Mutations at the interface between an antibody Fv and a Lacticaseibacillus cytosolic protein

The target is a cytosolic protein from Lacticaseibacillus: METYNDVLKLLKRYGTYVHLGKRLYDMELVAIELDRLHKTGLLENSDYARAKIILNHAHEEEVRNPLKLTTRRKDTDDR

The starting Fv, with heavy (HC) and light (LC) chains each numbered sequentially, is: VH: QVQLVQSGAEVKKPGSSVKVSCKASGGSFSKSIFSWVRQAPGQGLEWMGGIYLIYRTANYAQKFQGRVTITADESTSTAYMELSSLRSEDTAVYYCARDEYNPFRDPTMDVWGQGTMVTVSS VL: QSVLTQPPSVSGAPGQRVTISCTGGNSNIGYYDSIHWYQQLPGAAPKLLIYGSNKRPSGVPDRFSGSQSGTSASLAITGLQADDEADYYCQSWDLVTDRGFFGGGTQLTVL

Predicted structure:
Amino acid sequence: METYNDVLKLLKRYGTYVHLGKRLYDMELVAIELDRLHKTGLLENSDYARAKIILNHAHEEEVRNPLKLTTRRKDTDDR
Amino acid sequence: QVQLVQSGAEVKKPGSSVKVSCKASGGSFSKSIFSWVRQAPGQGLEWMGGIYLIYRTANYAQKFQGRVTITADESTSTAYMELSSLRSEDTAVYYCARDEYNPFRDPTMDVWGQGTMVTVSS
Amino acid sequence: QSVLTQPPSVSGAPGQRVTISCTGGNSNIGYYDSIHWYQQLPGAAPKLLIYGSNKRPSGVPDRFSGSQSGTSASLAITGLQADDEADYYCQSWDLVTDRGFFGGGTQLTVL
């Protein structure tokens, strides 16, 4: 698990789908649900720790550069 | 502006319990994280536990597990810490502290109560 | 016991720069941790001074700064003032257990 998209896939495995179209708003919902899964003991500790590190880094980057809309040329999936 | 007001000083006998209250005004109570920290005379700060009101879950320092209970009452905007089986070593000032839940950082102790002196003596 | 180690005391003269170290043990393996700093003036409740290792709350002057590298953190105070004479505590969280830990505290004396 290395990217923010991998964190989204982790939450999908627990039945959580976050896609409201606003990246910072989506990140907040992801963060709240990740904490909920942790607090209820449903998420393995190593998965939680890694996901939190990835999420915090992605959130700091998004706050610093909120207009980062560049997509890769061969991969345009920005969901 | 968040403000925390704690209950008054208490003198207790060994083996008894104490329940300290922490009334919050201002801010969003339901998004609060309350921490309880004690300080024995001439000693450092010791984290006892805390409660996340958004999840209604409490966590305790291992040292106090089984003796401490942290609760809250949203209708009165008040957090509570109860410490049972008191000993002379539990003589300390007991602080409550509050932060607003932020999932992108570790909790802080942003606003502090004035402290409650609890003296345990025979 | 605390997993955060601080020197028991530091001192400096008015106008000088002092630093206070906060060193974690090896129990913080593999996780991102943030260090918070608290100032406790004599007879007062503690006050949040630095959070997230290097961020200042509103009302804290910029002569207070924090940094972190690995399991070590540092609080720096420049332009030292008599009013800075206090106890200083670092604090962190175990991300897995949600338990908080304070350092042992550092008594700052202004000479």
């Amino acid at each position: 698990m290395e990217t923010y998209n991998d964190v989204l896939k982790l939450l999908k495995r627990y039945g959580t789908y976050v896609h409201l179209g606003k990246r910072l708003y989506d990140m907040e919902l992801v963060a709240i649900e990740l904490d909920r899964l942790h607090k209820t003991g449903l998420l393995e500790n190593s998965d939680y720790a890694r996901a939190k590190i990835i999420l915090n880094h992605a959130h700091e980057e998004e706050v610093r550069n909120p207009l980062k809309l560049t997509t890769r040329r061969k991969d345009t999936d920005d969901r | 502006q968040v403000q925390l007001v704690q209950s008054g000083a208490e003198v207790k006998k060994p083996g008894s319990s104490v329940k300290v209250s922490c009334k919050a005004s201002g801010g969003s109570f339901s998004k609060s994280i309350f921490s309880w920290v004690r300080q024995a005379p001439g000693q450092g700060l010791e984290w006892m536990g805390g409660i996340y009101l958004i999840y209604r879950t409490a966590n305790y320092a291992q040292k106090f597990q089984g003796r401490v209970t942290i609760t809250a009452d949203e209708s009165t905007s008040t957090a509570y810490m109860e410490l049972s089986s008191l000993r002379s070593e539990d003589t300390a000032v007991y602080y409550c502290a509050r932060d607003e839940y932020n999932p992108f950082r570790d909790p802080t102790m942003d606003v502090w109560g004035q402290g409650t002196m609890v003296t345990v003596s025979s | 016991q605390s997993v955060l180690t601080q020197p028991p005391s530091v001192s400096g003269a008015p106008g000088q720069r002092v630093t206070i170290s906060c060193t974690g043990g090896n129990s913080n393996i593999g996780y991102y941790d943030s260090i918070h700093w608290y100032q406790q003036l004599p007879g007062a409740a503690p006050k949040l001074l630095i959070y997230g290792s290097n961020k200042r709350p509103s009302g804290v002057p910029d002569r207070f700064s924090g940094s972190q590298s690995g399991t070590s953190a540092s609080l720096a105070i420049t332009g030292l003032q008599a009013d800075d004479e206090a106890d200083y505590y670092c604090q962190s969280w175990d991300l897995v257990t949600d338990r908080g830990f304070f350092g042992g505290g550092t008594q700052l004396t202004v000479l």

All structures and binding outcomes described here come from computation, and none has been measured.

The first mutant, HC Tyr55→Arg/HC Pro103→Leu/LC Tyr31→Leu, is predicted to bind worse than the starting design, which serves as the reference. HC Tyr55 lies against target Asp35, Arg36 and Lys39 and hydrogen-bonds to the Ile32 backbone; arginine trades this for a salt bridge to Asp35. HC Leu103 keeps the backbone hydrogen bond to target Lys52 but packs against Glu28 in place of Ile32, and LC Leu31 loses a faint contact with target Ile53. HC Tyr52 and LC Asp98 also release target Lys39. The cost cannot be assigned to any one mutation.

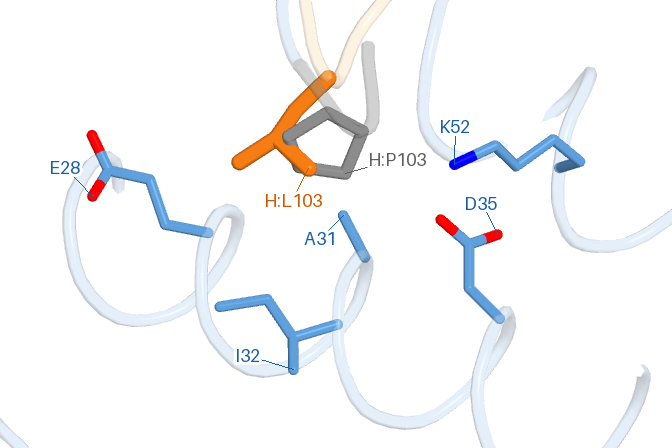
HC Pro103→Leu, with the old side chain in gray, the new one in orange, and target Glu28, Ala31, Ile32, Asp35 and Lys52 in blue. Only one of the repeated predictions is pictured each time, with dashes for its possible hydrogen bonds; the discussion ignores those that don't recur across predictions.

HC Tyr101→Arg comes out far behind in the prediction. The tyrosine hydrogen-bonds to target Asp35, and arginine might seem a natural partner for that carboxylate, yet the mutant cannot be placed reliably on the target. A flexible, charged side chain may fit poorly where the ring sits.

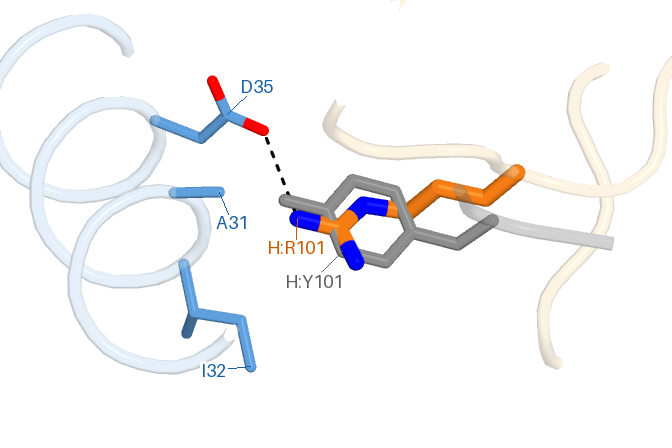
HC Tyr101→Arg beside target Ala31, Ile32 and Asp35.

LC Tyr32→Ser is predicted to bind better and becomes the reference. The tyrosine has no stable contact with the target, and serine only grazes target Ile53. Next door, however, LC Asp33 gains a hydrogen bond to target His57, while HC Tyr55 loses its bond to target Ile32 and HC Phe104 its contact with target Leu55. The benefit is probably indirect, perhaps arising from how the first LC loop settles.

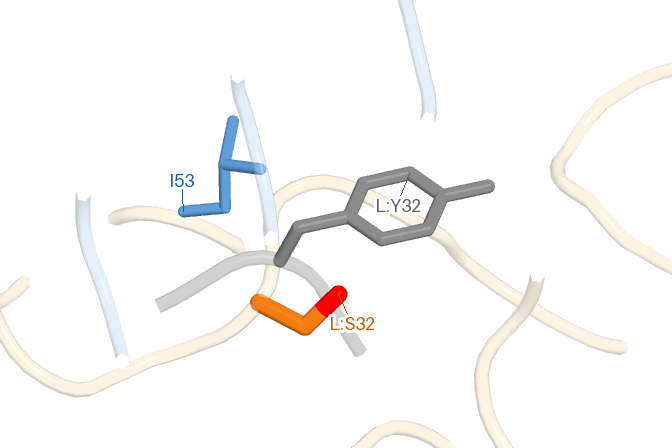
LC Tyr32→Ser beside target Ile53.

HC Tyr52→Asp/HC Thr57→Glu/HC Tyr101→Asn falls behind this new reference in the prediction. HC Glu57 turns a marginal contact with target Lys39 into a salt bridge, but HC Asp52 gives up the tyrosine's packing against that lysine, and HC Asn101 loses both packing and hydrogen bonding with target Asp35. The added charge pair apparently does not make up for the aromatic surface removed.

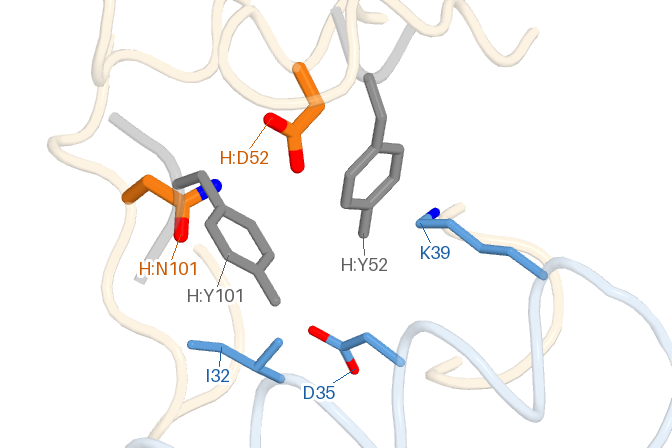
HC Tyr101→Asn and HC Tyr52→Asp with target Ile32, Asp35 and Lys39.

For HC Phe104→Thr/LC Ile29→Trp/LC Asn54→Arg, predicted binding is worse. HC Phe104 spans target Met27, Glu28, Ala31 and His59, whereas the smaller threonine reaches only Glu28 and His59. LC Trp29 loses a light touch on target Ala49, and LC Arg54, replacing an asparagine at the edge of target Glu60, brings its positive charge close to target Arg64. Reduced packing and charge repulsion may both contribute, as may the loss of the bond from LC Asp33 to target His57.

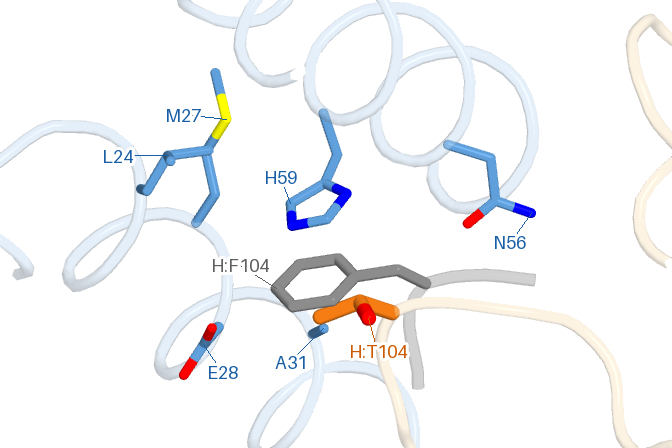
HC Phe104→Thr among target Met27, Glu28, Ala31 and His59.

The mutant HC Phe104→Leu/HC Arg105→Ile/LC Leu95→Ile comes out behind in the prediction. HC Leu104 retains much of the phenylalanine's packing but misses target Met27, and HC Ile105 loses a slight contact with target Asn56. LC Ile95 packs against target Ala49 and Lys52 instead of Ala49 and Ile53, and both it and LC Val96 gain backbone hydrogen bonds to target His38. Given those gains, the missing ring at HC 104 is a plausible cause, although it is not tested alone.

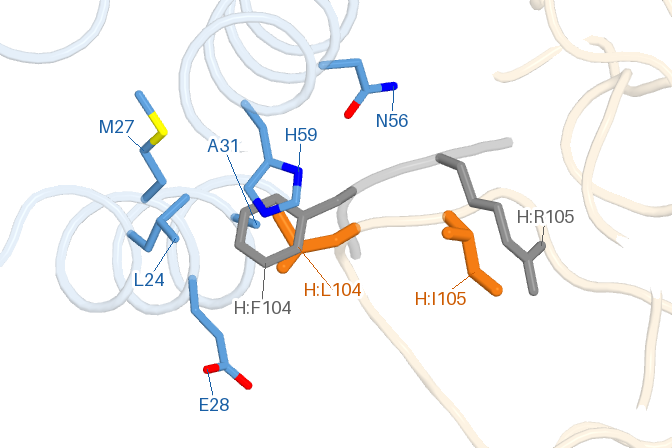
HC Phe104→Leu and HC Arg105→Ile with target Met27, Glu28, Ala31, Asn56 and His59.

HC Asn59→Lys leaves predicted binding about the same and is not retained. The asparagine only brushes target Lys39, and the lysine finds no lasting partner, which suggests that this position contributes little.

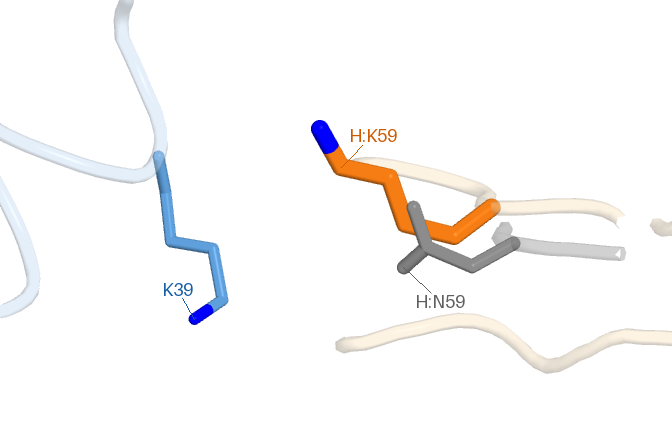
HC Asn59→Lys near target Lys39.

HC Pro103→Ile comes out ahead in the prediction and is carried forward. Like proline, isoleucine rests on target Ala31 and Ile32 and makes a backbone hydrogen bond to Lys52. Elsewhere, HC Phe104 regains target Leu55 and LC Val96 gains a backbone hydrogen bond to target His38, while HC Tyr52, Tyr55 and Tyr101 lose interactions with target Lys39 or Asp35. A branched hydrocarbon may suit this nonpolar patch of helix, or removing proline may let the loop adjust. The bond from HC Tyr101 to target Asp35 appears dispensable here.

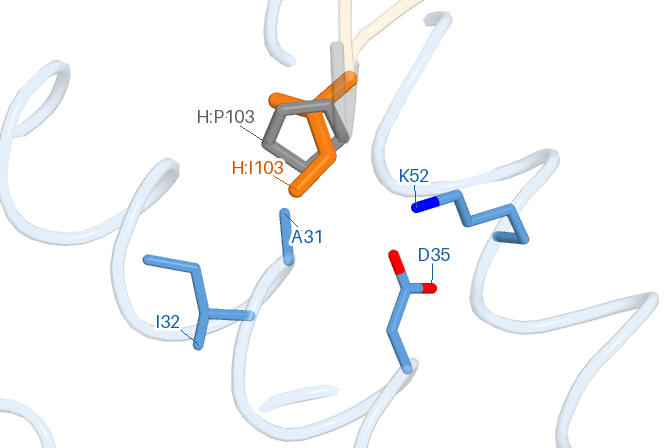
HC Pro103→Ile with target Ala31, Ile32, Asp35 and Lys52.

With HC Phe104→Tyr, the Fv is predicted to bind far worse. Tyrosine still meets target Met27, Glu28 and His59 and adds a hydrogen bond to the Glu28 backbone, but it loses Ala31 and Leu55. LC Asp33 also stops packing against target His57. Since the mutation adds only a hydroxyl, the site probably has little tolerance for extra length or polarity at the ring's tip.

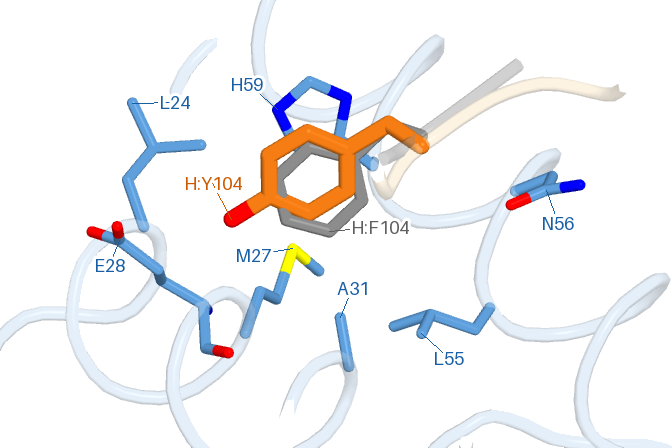
HC Phe104→Tyr among target Met27, Glu28, Ala31, Leu55 and His59.

HC Ser28→Asn comes out about level in the prediction, so the reference stands. Neither side chain, in the first HC loop, engages the target steadily.

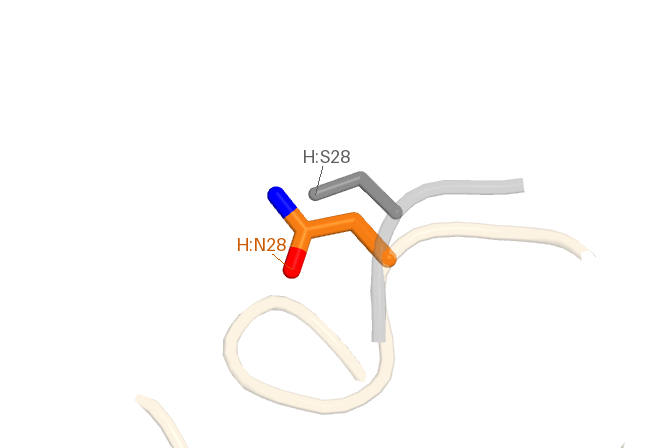
HC Ser28→Asn, with no target residue near enough to draw.

LC Asp98→Glu makes no appreciable difference to predicted binding and is set aside. In the current reference the aspartate has no stable partner, while the longer glutamate forms a salt bridge with target Lys39. The attraction may be offset by the cost of desolvating and ordering flexible, charged side chains.

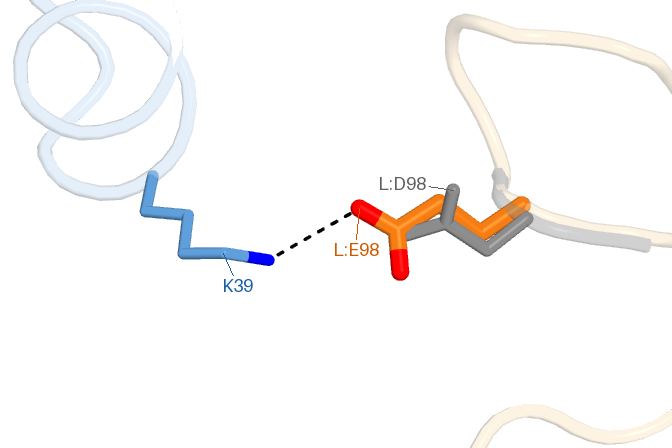
LC Asp98→Glu beside target Lys39.

LC Leu95→Val puts the design far behind in the prediction. Leucine, in the third LC loop, packs against target Ile53, and with valine no dependable binding arrangement emerges. Valine may be too short to maintain that packing, though there are no reliable new contacts to confirm this.

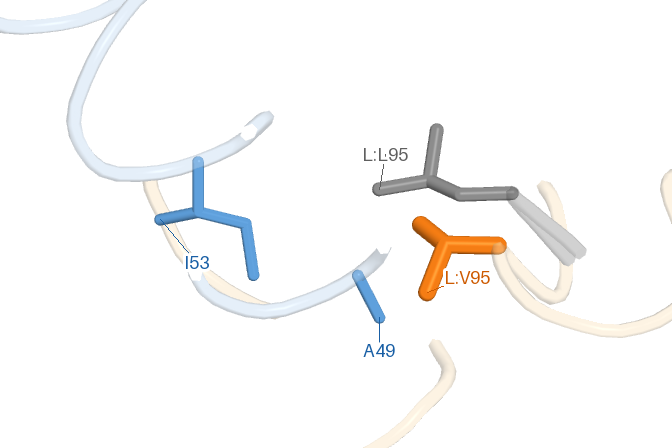
LC Leu95→Val with target Ala49 and Ile53.

LC Ile29→His/LC Tyr31→Leu/LC Asp33→Thr is predicted to bind worse. LC His29 adds target Asn45 to an existing contact with Ser46, and LC Leu31 covers target Ala49, Arg50 and Ile53, where tyrosine only skims Ile53. LC Thr33 also packs against target Ile53, but gives up the aspartate's hydrogen bond and packing with His57. That polar interaction may be worth more than the broader packing, although the mutations are not separated.

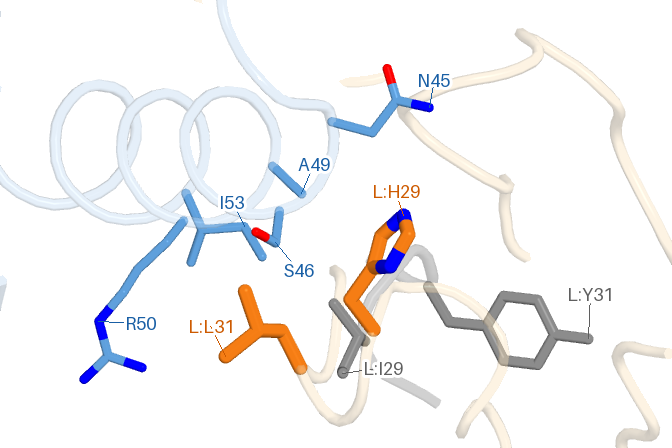
LC Tyr31→Leu and LC Ile29→His with target Asn45, Ser46, Ala49, Arg50 and Ile53, the old binder overlaid on the new pose.

The prediction places HC Tyr55→Phe/HC Ile103→Thr/LC Gly30→Asp far behind the reference. HC Phe55 packs against target Asp35, Arg36 and Lys39, where the tyrosine now makes only glancing contact, and HC Thr103 keeps the isoleucine's partners. LC Asp30 loses the glycine's slight contact with target Ala49. The Fv also shifts, undoing the packing of LC Asp33 on target His57 and of LC Leu95 on target Ile53. Either a hydroxyl on the nonpolar patch or a charge in place of a loop glycine could be responsible.

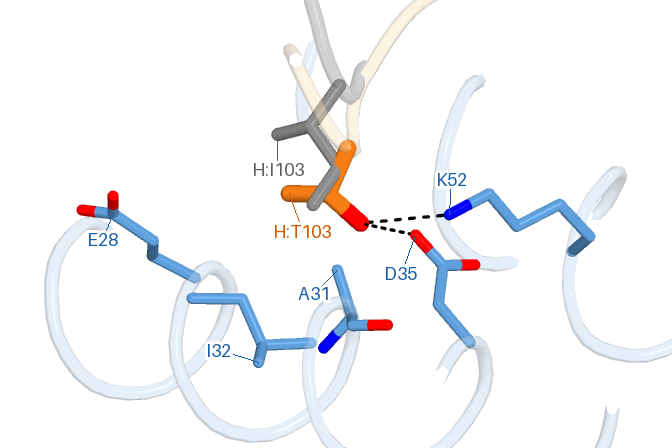
HC Ile103→Thr with target Glu28, Ala31, Ile32, Asp35 and Lys52.

HC Phe104→Tyr/LC Asp33→Glu/LC Leu95→Thr is predicted to bind far worse. In the reference these residues engage, respectively, the target site around Ala31 and Leu55, target His57 and target Ile53; the mutant yields no trustworthy complex to compare. HC Tyr104 is strongly unfavorable alone, so little can be concluded about the LC mutations.

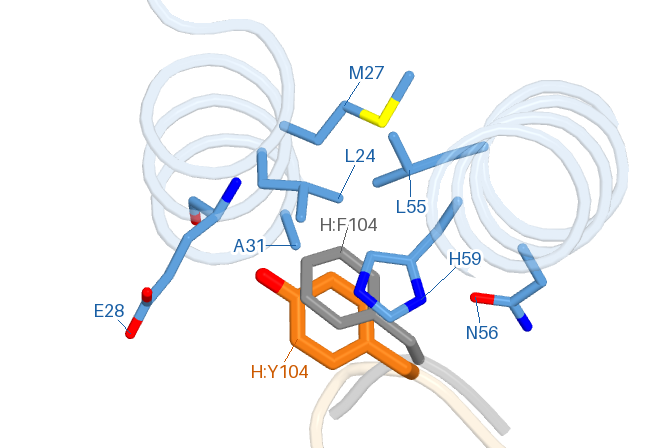
HC Phe104→Tyr with target Met27, Glu28, Ala31, Leu55, Asn56 and His59.

LC Leu95→Phe comes out far behind in the prediction. The ring packs against target Ala49 instead of Ile53, and neighboring LC Val96 loses its backbone hydrogen bond to target His38. Together with the valine mutant, this suggests that hydrophobicity alone is insufficient here and that size and shape must also match.

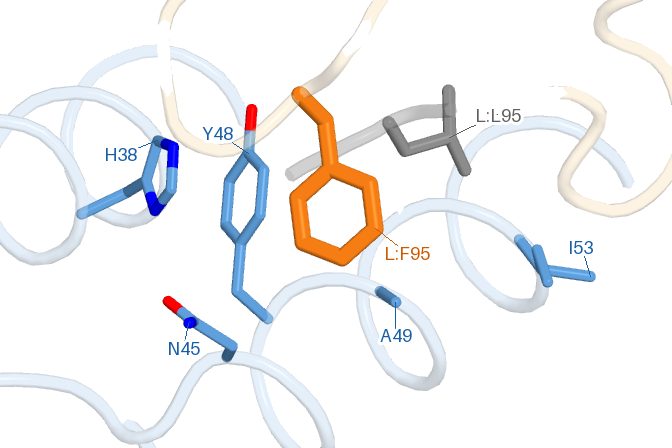
LC Leu95→Phe among target His38, Asn45, Tyr48, Ala49 and Ile53.

HC Arg105→Ile/LC Ser32→Phe/LC Leu95→Ile is predicted to bind better, and all three mutations enter the reference. LC Ile95 keeps target Ile53 and adds packing against Lys52. HC Ile105 and LC Phe32, like their predecessors, only graze target Asn56 and Ile53 respectively, but HC Phe104 gains a backbone hydrogen bond to target Asn56. No mutation can be credited individually. Both isoleucines also occur in the earlier mutant carrying HC Leu104, which adds to the suspicion against that leucine, although the designs differ elsewhere too.

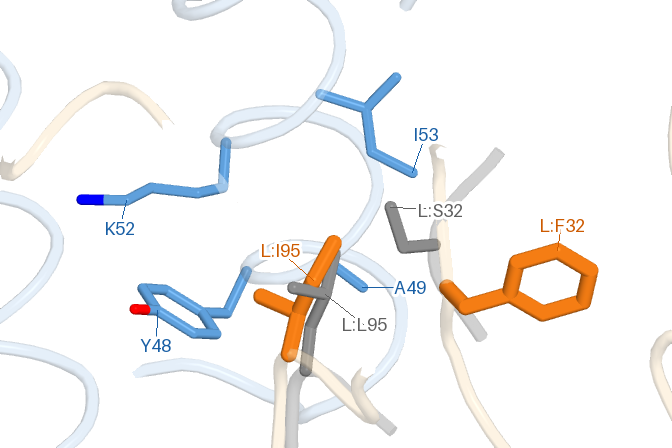
LC Leu95→Ile and LC Ser32→Phe with target Tyr48, Ala49, Lys52 and Ile53.

For HC Phe104→Tyr/HC Asp106→Tyr/LC Tyr31→Phe, predicted binding is far worse. In the reference, HC Phe104 fills its site by target Ala31 and Leu55, HC Asp106 lightly touches target Asn56, and LC Tyr31 rests on target Ser46 and Ala49. The mutant's placement is too uncertain to show what replaces these contacts, but the outcome agrees with the other mutants carrying HC Tyr104.

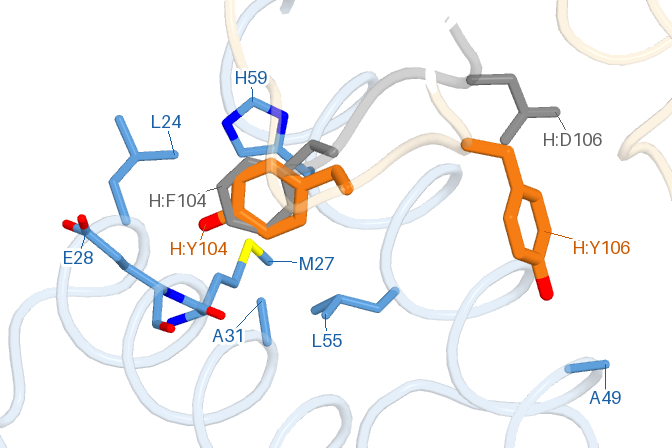
HC Phe104→Tyr and HC Asp106→Tyr with target Met27, Glu28, Ala31, Leu55 and His59.

The best design overall differs from the start by HC Pro103→Ile/HC Arg105→Ile/LC Tyr32→Phe/LC Leu95→Ile. It is predicted to bind far better than the starting Fv, and its interface is modelled with confidence.

Its sequence is: VH: QVQLVQSGAEVKKPGSSVKVSCKASGGSFSKSIFSWVRQAPGQGLEWMGGIYLIYRTANYAQKFQGRVTITADESTSTAYMELSSLRSEDTAVYYCARDEYNIFIDPTMDVWGQGTMVTVSS VL: QSVLTQPPSVSGAPGQRVTISCTGGNSNIGYFDSIHWYQQLPGAAPKLLIYGSNKRPSGVPDRFSGSQSGTSASLAITGLQADDEADYYCQSWDIVTDRGFFGGGTQLTVL

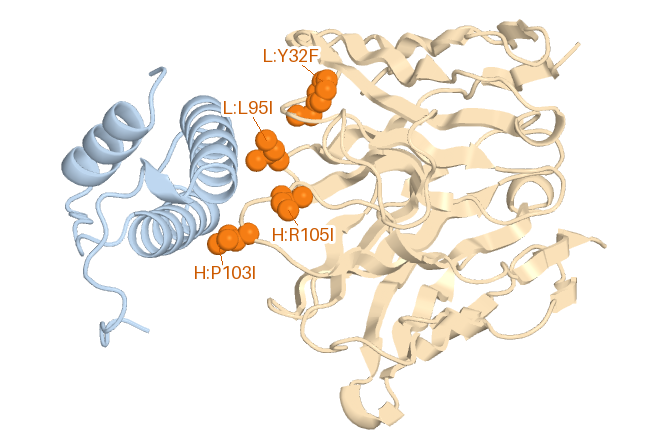
The whole final complex, with the target in pale blue, the binder in pale orange and the side chains that differ from the start as orange spheres.

Against this helical surface, the predictions favor closely fitted nonpolar side chains on the third loop of each chain. They prefer phenylalanine at HC 104, against target Met27, Glu28, Ala31, Leu55 and His59; isoleucine at HC 103, on target Ala31 and Ile32; and isoleucine or leucine at LC 95, on target Ile53. Backbone hydrogen bonds join HC Ile103, HC Phe104 and LC Val96 to target Lys52, Asn56 and His38, respectively. Around this core, LC Asp33 hydrogen-bonds to target His57, LC Tyr31 covers target Ser46 and Ala49, and LC Lys55, which is never varied, forms a salt bridge with target Glu60.

The predictions most clearly disfavor tyrosine at HC 104, valine or phenylalanine at LC 95, and arginine at HC 101. Smaller residues at HC 104, leucine or threonine at HC 103 and replacements for LC Asp33 also fare poorly, though they are seen only alongside other mutations. New salt bridges to target Asp35 or Lys39 bring no predicted gain in the mutants that form them, so the favored course is to preserve the nonpolar fit and the hydrogen bonds around it.